Substitutions in an antibody Fv against cysteine proteinase inhibitor 6

The target, cysteine proteinase inhibitor 6 from Oryzeae, or possibly one domain of it: MAMTTRTLLLAAVCAAAALPRGWSPIKNIDDPHIQELGRWAITENNRVSPSDELTFHRVTGGEQQVVSGMNYRLEIEAASGGGDVTGSYGAVVFEQEWSNTRKLISFDKNHNF

The starting Fv: VH: QVQLVQSGAEVRKPGASTKVSCKASGYTFLEYPMHWVRQAPGQGLEWMGIIDPNDGGATYAQKLQGRVTMTRDTSTSTVYMELSSLRSEDTAVYYCARLPIRKDPEGEGGAYWGQGTLVTVSS VL: QSVLTQPSSVSGTPGQRVTISCSGSSSNIGLGSVNWYQQLPGTAPKLLIYGNDDRPSGVPDRFSGSKSGTSASLAISGLQSEDEADYYCAAFTRGPEPYVFGGGTKLTVL

This is the structural model for those sequences.
């Protein structure tokens, strides 16, 4: 579970509370914070799934969503084994700056790479 | 339009408490945390704390810890700030504010401030 | 003293470019977003810059923000008399207080 209990509760109880805003494109994908989020997602995924270690190359696209904090849905290029890029990955990262909270919500390899 | 409407000015004696309200409208109340910021006469802006309206979780400025409480009522979209054991140096304009949490993808990266509530602490 | 250090005052003449500095640390400016606020006398603050360098709708492009390392800067080009105000930087921080304002800078035009 990568989401905070509060965030999971909001997502799980959306029918009882206000619905989250829709997803919008990240305007500057090269923003250092966005690239750092992608790098962090790779590092976090390696920690929880050590059998296929990935090396971060770059974030190539993504969307963001305001949810009392921010969800980031990122497209990440990475390499298995530290060589050339071997795949594209989708990650959802929740970040709440005022509580210093960051959670990896989901991480999946994109098919057809 | 986003609006933050605060309760009216107050005069309090030292040692008393004050509770200022801030009613939000024009946006989804649960999407953004609310800050409280005060400004003593002739002084700069002082951050007091932040409340997450989803669960009422709040973080306070260290110098105010133990004296400040922030709460909310989701049914009325209202945030409250209560400051106890008032001192003369607590005389200030108190603002509620919805401040940017990150770049807003809809291009409005806005900040919205209440009109301010003057709290005067005097004997 | 504020955790974020700004000069107490800055001055310029109409048409000039002025900059206002904001010095912090690796635990605030170095980690997160810097916002800039303008406060005219007797009014609530107004957002000029968010996310280090983005302008909200309605803020002219003669206002610009930048960040380098642990410092941030607000630049005002084409200075106008109505720019005379107090200016505050603010940042999220890793410390026990997640948000902090700079001490403020009074800008005097001419």
């Amino acid at each position: 579970m990568a989401m905070t209990t509060r965030t999971l509760l909001l997502a799980a109880v959306c029918a009882a509370a206000a619905l989250p805003r829709g997803w919008s494109p990240i305007k500057n994908i090269d923003d250092p914070h966005i690239q750092e989020l992608g790098r962090w997602a790779i590092t976090e995924n390696n920690r929880v799934s050590p059998s296929d270690e990935l090396t971060f190359h770059r974030v190539t696209g993504g969307e963001q969503q305001v949810v009392s904090g921010m969800n980031y849905r990122l497209e990440i290029e990475a390499a298995s084994g530290g060589g050339d890029v071997t795949g594209s990955y989708g990650a959802v990262v929740f970040e709440q700056e005022w509580s210093n909270t960051r959670k990896l919500i989901s991480f999946d390899k994109n098919h057809n790479f | 339009q986003v609006q933050l409407v605060q309760s009216g000015a107050e005069v309090r004696k030292p040692g008393a408490s004050t509770k200022v309200s801030c009613k939000a409208s024009g946006y989804t109340f649960l999407e953004y945390p609310m800050h409280w910021v005060r400004q003593a006469p002739g002084q700069g802006l002082e951050w007091m704390g932040i409340i997450d309206p989803n669960d009422g979780g709040a973080t306070y400025a260290q110098k105010l810890q133990g004296r400040v409480t922030m709460t909310r009522d989701t049914s009325t979209s209202t945030v409250y700030m209560e400051l106890s054991s008032l001192r003369s140096e607590d005389t200030a304009v108190y603002y509620c504010a919805r401040l940017p949490i990150r770049k807003d993808p809809e291009g409005e990266g806005g900040a919205y401030w209440g009109q301010g509530t003057l709290v005067t602490v005097s004997s | 003293q504020s955790v974020l250090t700004q000069p107490s005052s800055v001055s310029g003449t109409p048409g000039q470019r002025v900059t206002i500095s904001c010095s912090g640390s690796s635990s605030n400016i170095g980690l997160g977003s810097v916002n800039w606020y303008q406060q005219l006398p007797g009014t609530a603050p107004k957002l000029l810059i968010y996310g280090n360098d983005d302008r909200p709708s309605g803020v002219p492009d003669r206002f610009s923000g930048s960040k380098s390392g642990t410092s941030a800067s607000l630049a005002i080009s084409g200075l106008q008399s109505e720019d005379e105000a107090d200016y505050y930087c603010a940042a999220f921080t890793r410390g026990p207080e997640p948000y902090v304002f700079g001490g403020g800078t009074k800008l005097t035009v001419l």

The site took in helical residues P32, H33 and E36, strand residues including Q64, V66, Q96, N100 and R102, and loop residues including R21, D31, S68, E97 and W98. Numbering is sequential along each chain, with binder residues marked VH or VL and unmarked residues belonging to the target. All structures and binding outcomes here were computed, and none was checked by experiment.

The first candidate carried VH E31D in CDR-H1 and VL R94K in CDR-L3. Under these substitutions, predicted affinity moved upward. The shorter aspartate gave up the salt bridge to R21 and lay against V66, keeping its backbone hydrogen bond to S68. The lysine settled against N100, which the arginine had only grazed, and VH R102 gained a salt bridge to E95. Neither substitution could be credited alone, but the pair became the current lead.

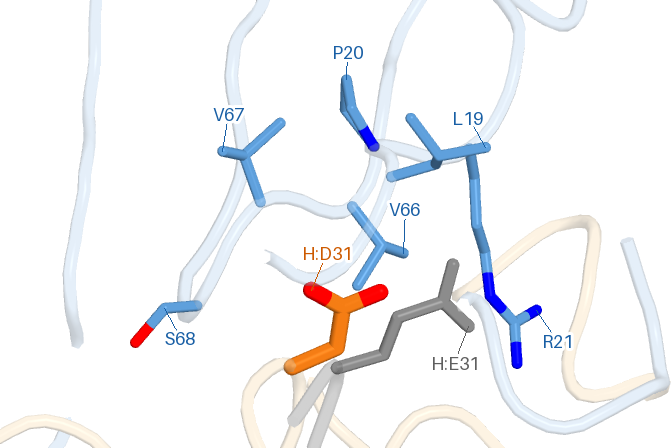
VH E31D near target R21, V66 and S68, with the old side chain gray, the new one orange and target residues blue. Dashes in these pictures mark polar contacts in a single prediction; only those that persist from model to model count as bonds in the text.

Next, VH D31E, VH K103G and VL T93I within the binding loops strongly favored predicted binding. The pose shifted, and the restored glutamate reached R21 again while leaving V66 and S68. Glycine at VH 103, in CDR-H3, surrendered a salt bridge to D31 but kept the backbone hydrogen bond to Q64. VL 93 made no steady contact before or after. Elsewhere, VH D52 gained a hydrogen bond to W98, VH D104 met V66 and VL L31 met P32, while contacts with A18 and E95 lapsed. Glycine may have let the loop reseat, though its effect was not isolated. This became the current lead.

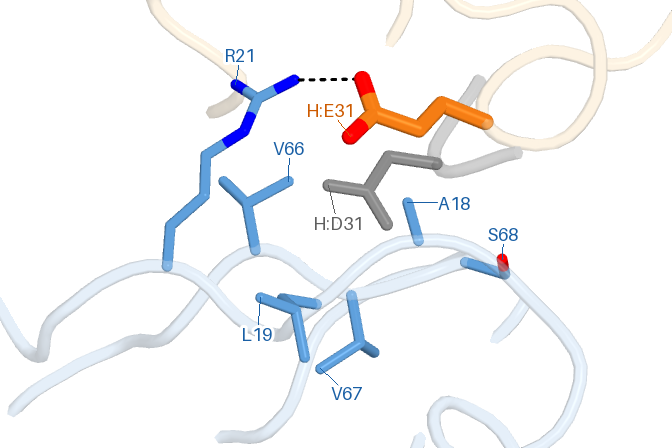
VH D31E with target R21, V66 and S68.

The variant with VH P33F and VH D104E, set against the current lead, was a far weaker predicted binder. The CDR-H1 proline had rested on W98, and the CDR-H3 aspartate had paired with R21 beside V66. No reliable pose emerged, so the idea that the larger side chains crowded the interface remained a guess.

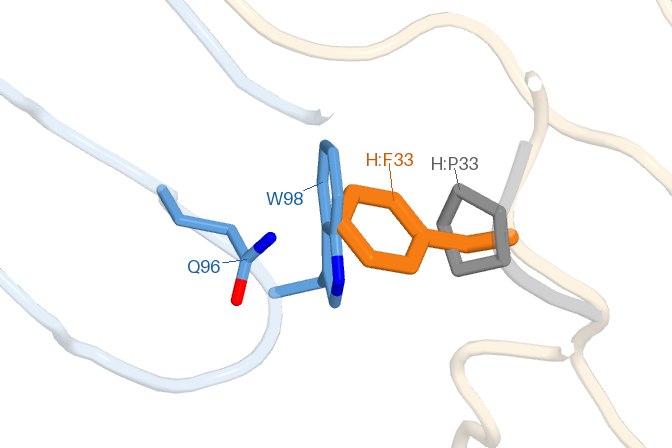
VH P33F, laid onto the earlier design's pose, with target Q96 and W98.

Under VH E31V and VH D52I, predicted affinity fell steeply, and the complex could not be placed with confidence. The glutamate had paired with R21, and the CDR-H2 aspartate had hydrogen-bonded to Q96 and W98. Branched hydrocarbon side chains can do neither job, which plausibly explained the loss.

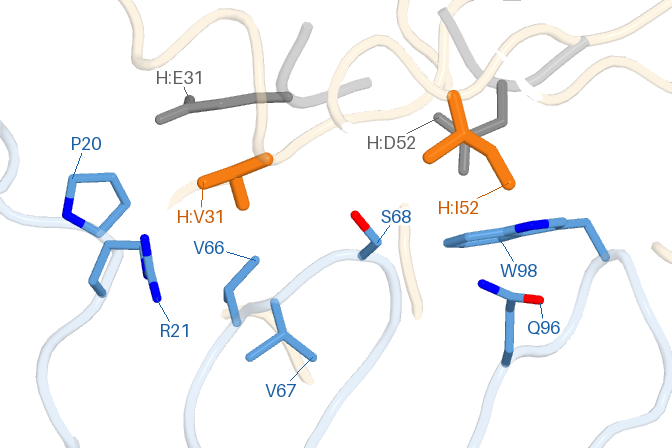
VH E31V and VH D52I with target R21, Q96 and W98.

Together, VH E31Y, VH D52Q and VL P98W strongly disfavored modelled binding. The tyrosine exchanged the R21 salt bridge for packing on R21 and V66 and hydrogen bonds to the backbone of L19 and R21. The glutamine still bonded to Q96 and W98, and the CDR-L3 tryptophan touched S99 as well as W98. However, the pose moved, breaking the salt bridges from VH D104 to R21 and from VH R102 to E97, and bringing VH R102 near the target's own R102. The added packing apparently could not repay the lost charge pairing.

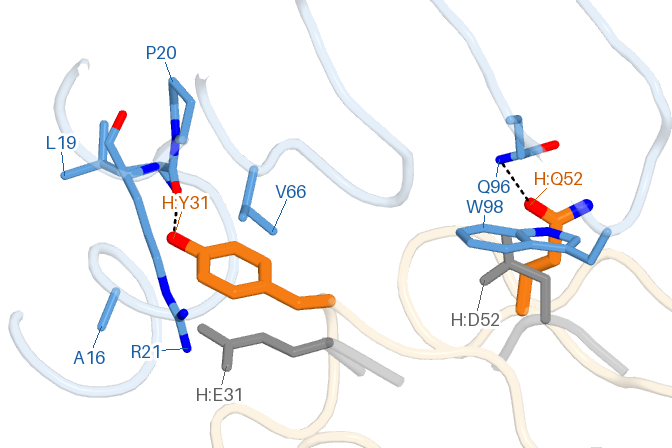
VH E31Y and VH D52Q with target L19, R21, V66, Q96 and W98.

The VH N54E variant was a weaker predicted binder than the current lead. Glutamate at this CDR-H2 position hydrogen-bonded to S68 just as asparagine had, but nearby VH D52 switched its bond from W98 to S68. A longer, charged side chain may have unsettled its acidic neighbor.

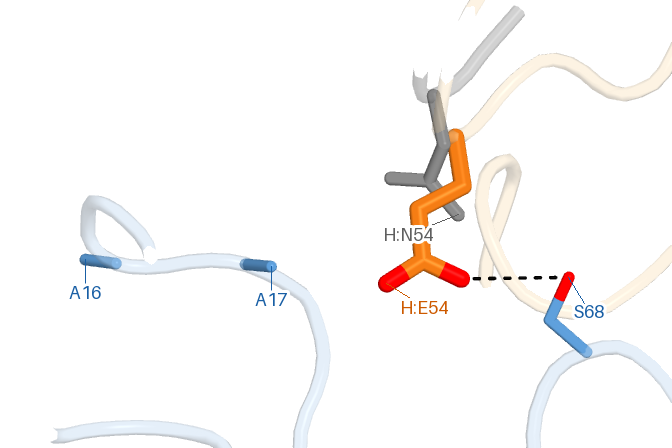
VH N54E with target A16, A17 and S68.

Under VH L30I, VH P33F and VH I50M, computed affinity dropped sharply. The leucine had only brushed S68, whereas the proline and isoleucine had both lain against W98. No trustworthy pose was obtained. Phenylalanine at VH 33 had now appeared in both this loss and an earlier one, making it a suspect, although it never came alone.

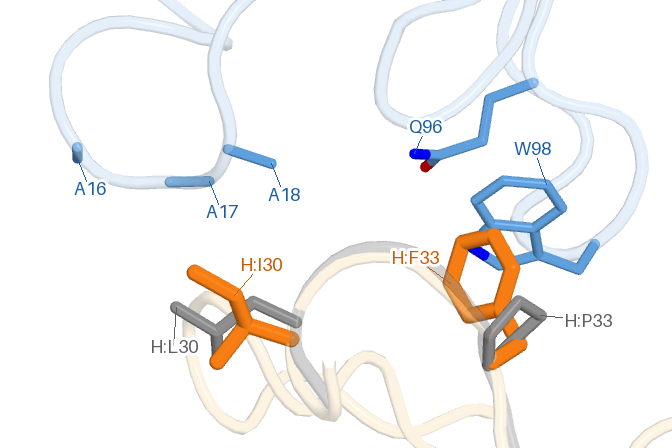
VH P33F and VH L30I, laid onto the earlier design's pose, with target A16, A17, A18, Q96 and W98.

VH D104P within CDR-H3 disfavored predicted binding. The aspartate had formed a salt bridge with R21 and packed against V66, while the proline merely skimmed Q64. This single substitution suggested that the acid was useful here, though proline's backbone constraint could also have contributed.

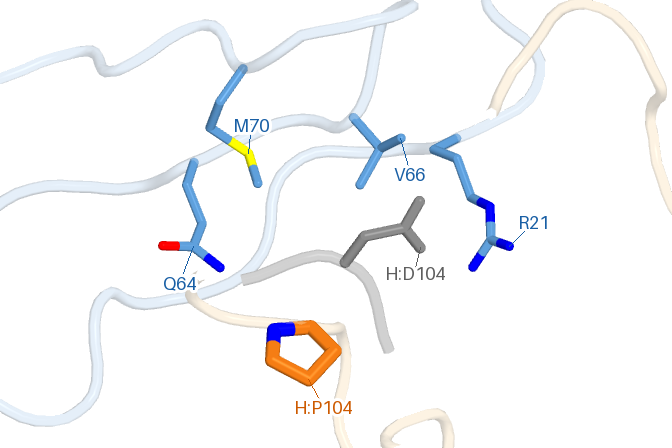
VH D104P with target R21, Q64, V66 and M70.

The variant with VH G103R, VL G95S and VL P98Y was predicted to bind far more weakly than the current lead. The glycines had made backbone hydrogen bonds to Q64 and N100 respectively, and the proline had touched W98. Each substitution added bulk where a compact residue had approached the target closely, a possible reason why no dependable pose was found.

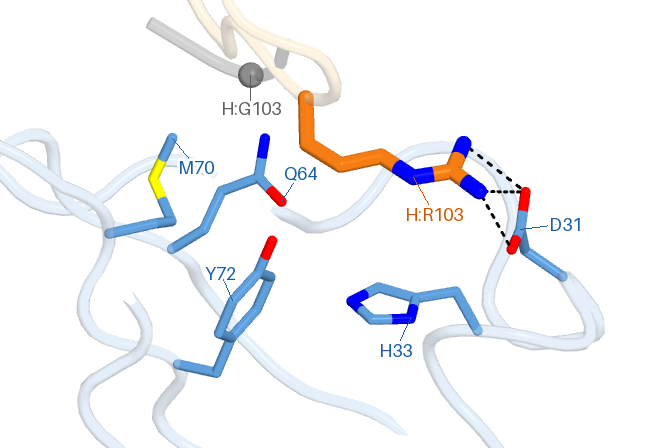
VH G103R with target D31, H33, Q64, M70 and Y72.

Under VH P105F and VL G30L, predicted affinity hardly moved. The CDR-H3 proline had been in glancing contact with V66, and the phenylalanine lay on K27 instead. In CDR-L1, leucine packed against P32, which glycine had scarcely reached. Extra nonpolar contact at these seemingly peripheral positions brought no net gain, and the current lead stayed.

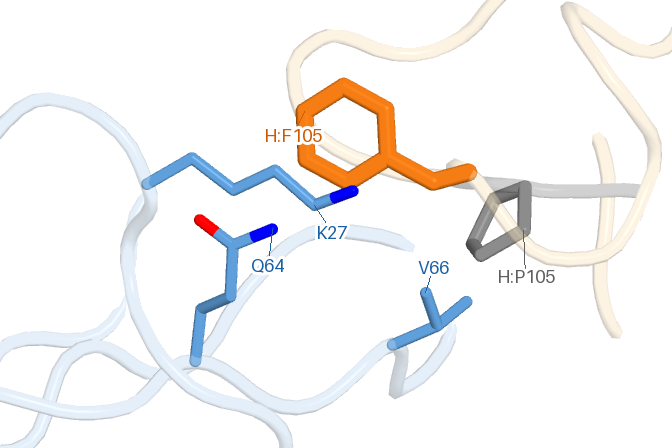
VH P105F with target K27, Q64 and V66.

VL L31A within CDR-L1 disfavored modelled binding. Leucine had covered P32 and E36 on the target helix, but alanine kept no steady contact. The position seemed to need a side chain long enough to reach that surface.

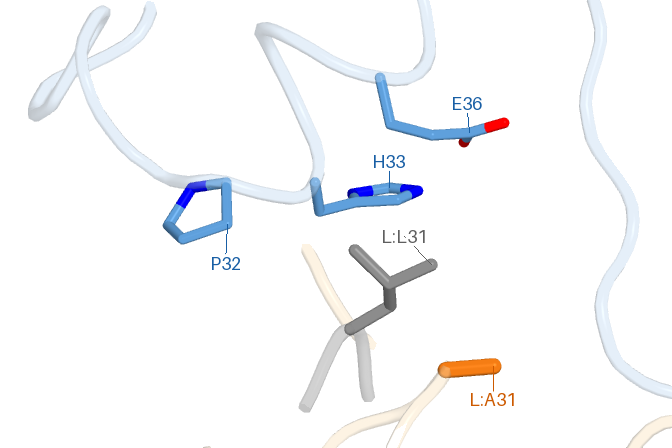
VL L31A with target P32, H33 and E36.

The variant with VH P33G and VH N54H, compared with the current lead, was a much weaker predicted binder and had no convincing pose. Glycine removed the ring that had met W98, and histidine replaced the amide bonded to S68. Since both larger and smaller residues at VH 33 accompanied large losses, proline's particular shape may have mattered.

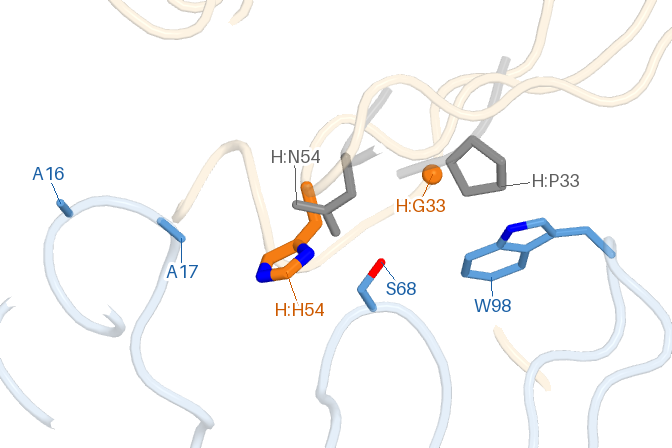
VH N54H and VH P33G with target A16, A17, S68 and W98.

Under VH Y32F, VH N54Q and VL L31S, expected affinity went far down. Without the tyrosine hydroxyl, VH 32 packed on R21 and V66 but no longer hydrogen-bonded to R21. The glutamine touched S68 without bonding to it, and the serine lost the helix much as alanine had. VH D52 again turned from W98 to S68, and VH D104 left R21 and V66. The damage was spread too widely to assign to one substitution.

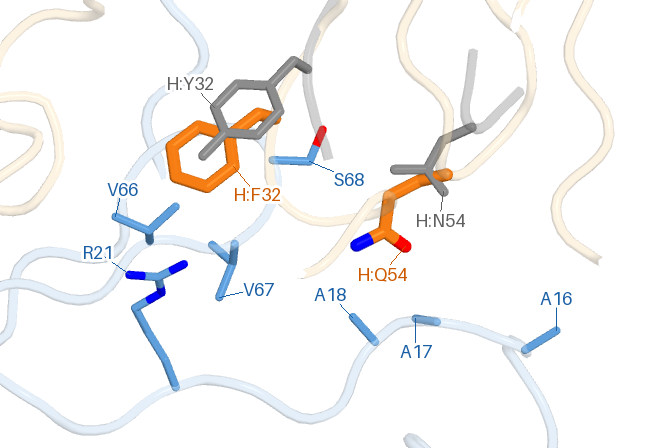
VH N54Q and VH Y32F with target A18, R21, V66 and S68.

VL K94R within CDR-L3 favored predicted binding. In this background the lysine only grazed N100, whereas the restored arginine packed against target R102, despite their like charges. Flat guanidinium groups can stack, which may have offset the repulsion. The earlier gain with the opposite substitution had come with a second change and in a different pose. This candidate became the current lead.

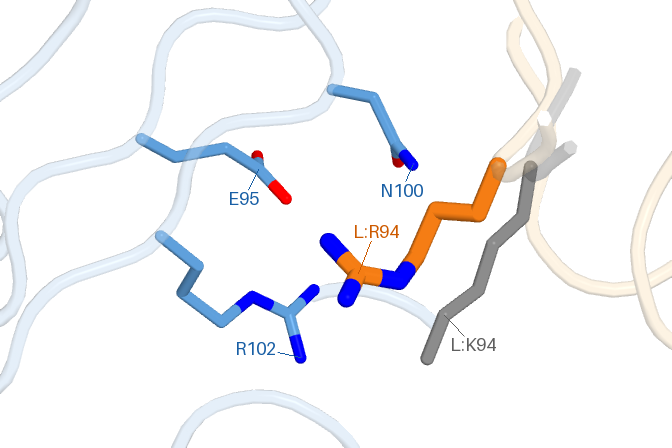
VL K94R with target E95, N100 and R102.

The variant with VH P105V, VH E106W and VL R94Q was a weaker predicted binder than this new lead. Valine made only marginal contact, as proline had. Tryptophan replaced a CDR-H3 salt bridge to R21 with packing on R21 and V66, while VH D104 lost its touch on V66. Glutamine gave up the close contact with target R102. A new hydrogen bond from VH T59 to the W98 backbone apparently did not compensate.

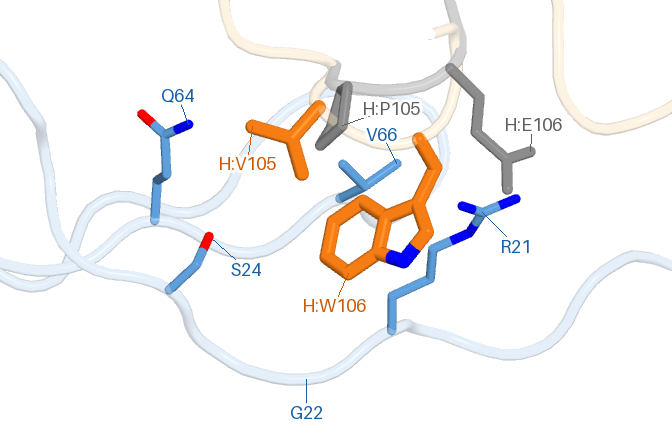
VH E106W and VH P105V with target R21, S24, Q64 and V66.

Under VL F92R in CDR-L3, predicted affinity fell a long way. Phenylalanine had packed against E97 and W98. Arginine stayed on E97 and bonded to N100 but left W98, while VH I101 also lost W98 and VL L31 came off the helix. The aromatic ring therefore seemed to support neighboring contacts as well as its own.

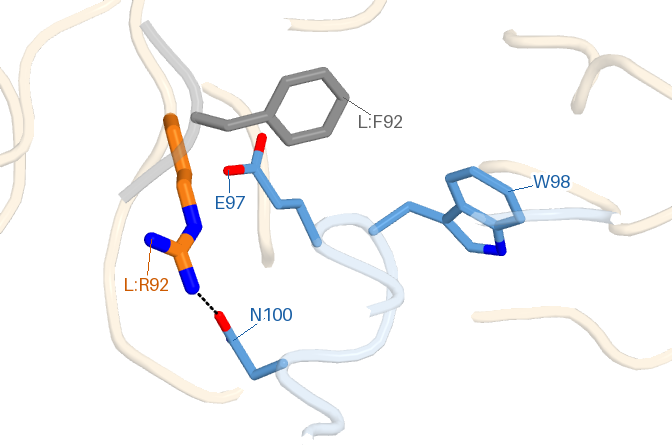
VL F92R with target E97, W98 and N100.

VH N54E with VH I101L disfavored computed binding. The glutamate bonded to S68, which asparagine only brushed in this lead, and the CDR-H3 leucine packed on W98 as isoleucine had. VL R94 gained a salt bridge to E36, while VH D104 lost V66. These contacts did not explain the decline, though VH N54E had also lowered the prediction on its own.

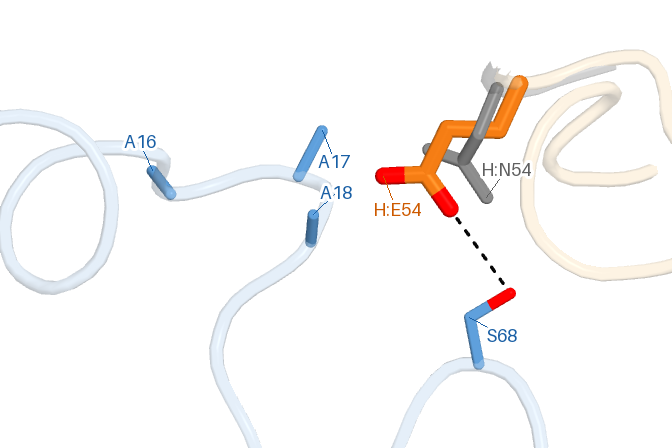
VH N54E with target A16, A17, A18 and S68.

The best design overall was the lead established by VL K94R: VH: QVQLVQSGAEVRKPGASTKVSCKASGYTFLEYPMHWVRQAPGQGLEWMGIIDPNDGGATYAQKLQGRVTMTRDTSTSTVYMELSSLRSEDTAVYYCARLPIRGDPEGEGGAYWGQGTLVTVSS VL: QSVLTQPSSVSGTPGQRVTISCSGSSSNIGLGSVNWYQQLPGTAPKLLIYGNDDRPSGVPDRFSGSKSGTSASLAISGLQSEDEADYYCAAFIRGPEPYVFGGGTKLTVL

It had a confidently modelled interface and far better predicted binding than the start. Because VH 31 and VL 94 had returned to their original residues, it differed only by VH K103G and VL T93I, whose separate contributions were never tested.

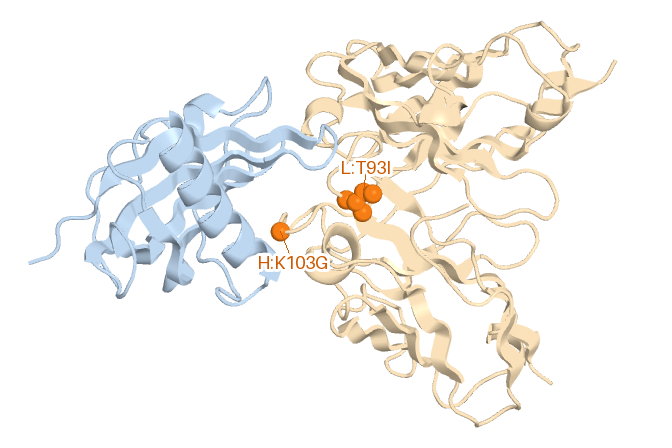
The whole final complex, with the target pale blue, the binder pale orange and side chains that differ from the start as orange spheres.

For this target, the predictions favored a close-fitting, largely nonpolar surround for W98, built from VH P33, VH I50, VH I101, VL P98 and especially the aromatic VL F92, with VH D52 hydrogen-bonding to Q96 and W98. They favored acids facing R21 at VH 31, 104 and 106, and a leucine at VL 31 to reach the helix. Arginine was preferred to lysine at VL 94, and VH R102, never varied, held H33 and E97. Glycines at VH 103 and VL 95 supplied backbone hydrogen bonds in the best design.

The predictions argued against putting a positive charge at VL 92, shortening VL 31, placing proline at VH 104 or placing glutamate at VH 54. Less certainly, since the substitutions came in groups, they argued against reshaping the residues around W98 and trading the salt bridges to R21 for bulk.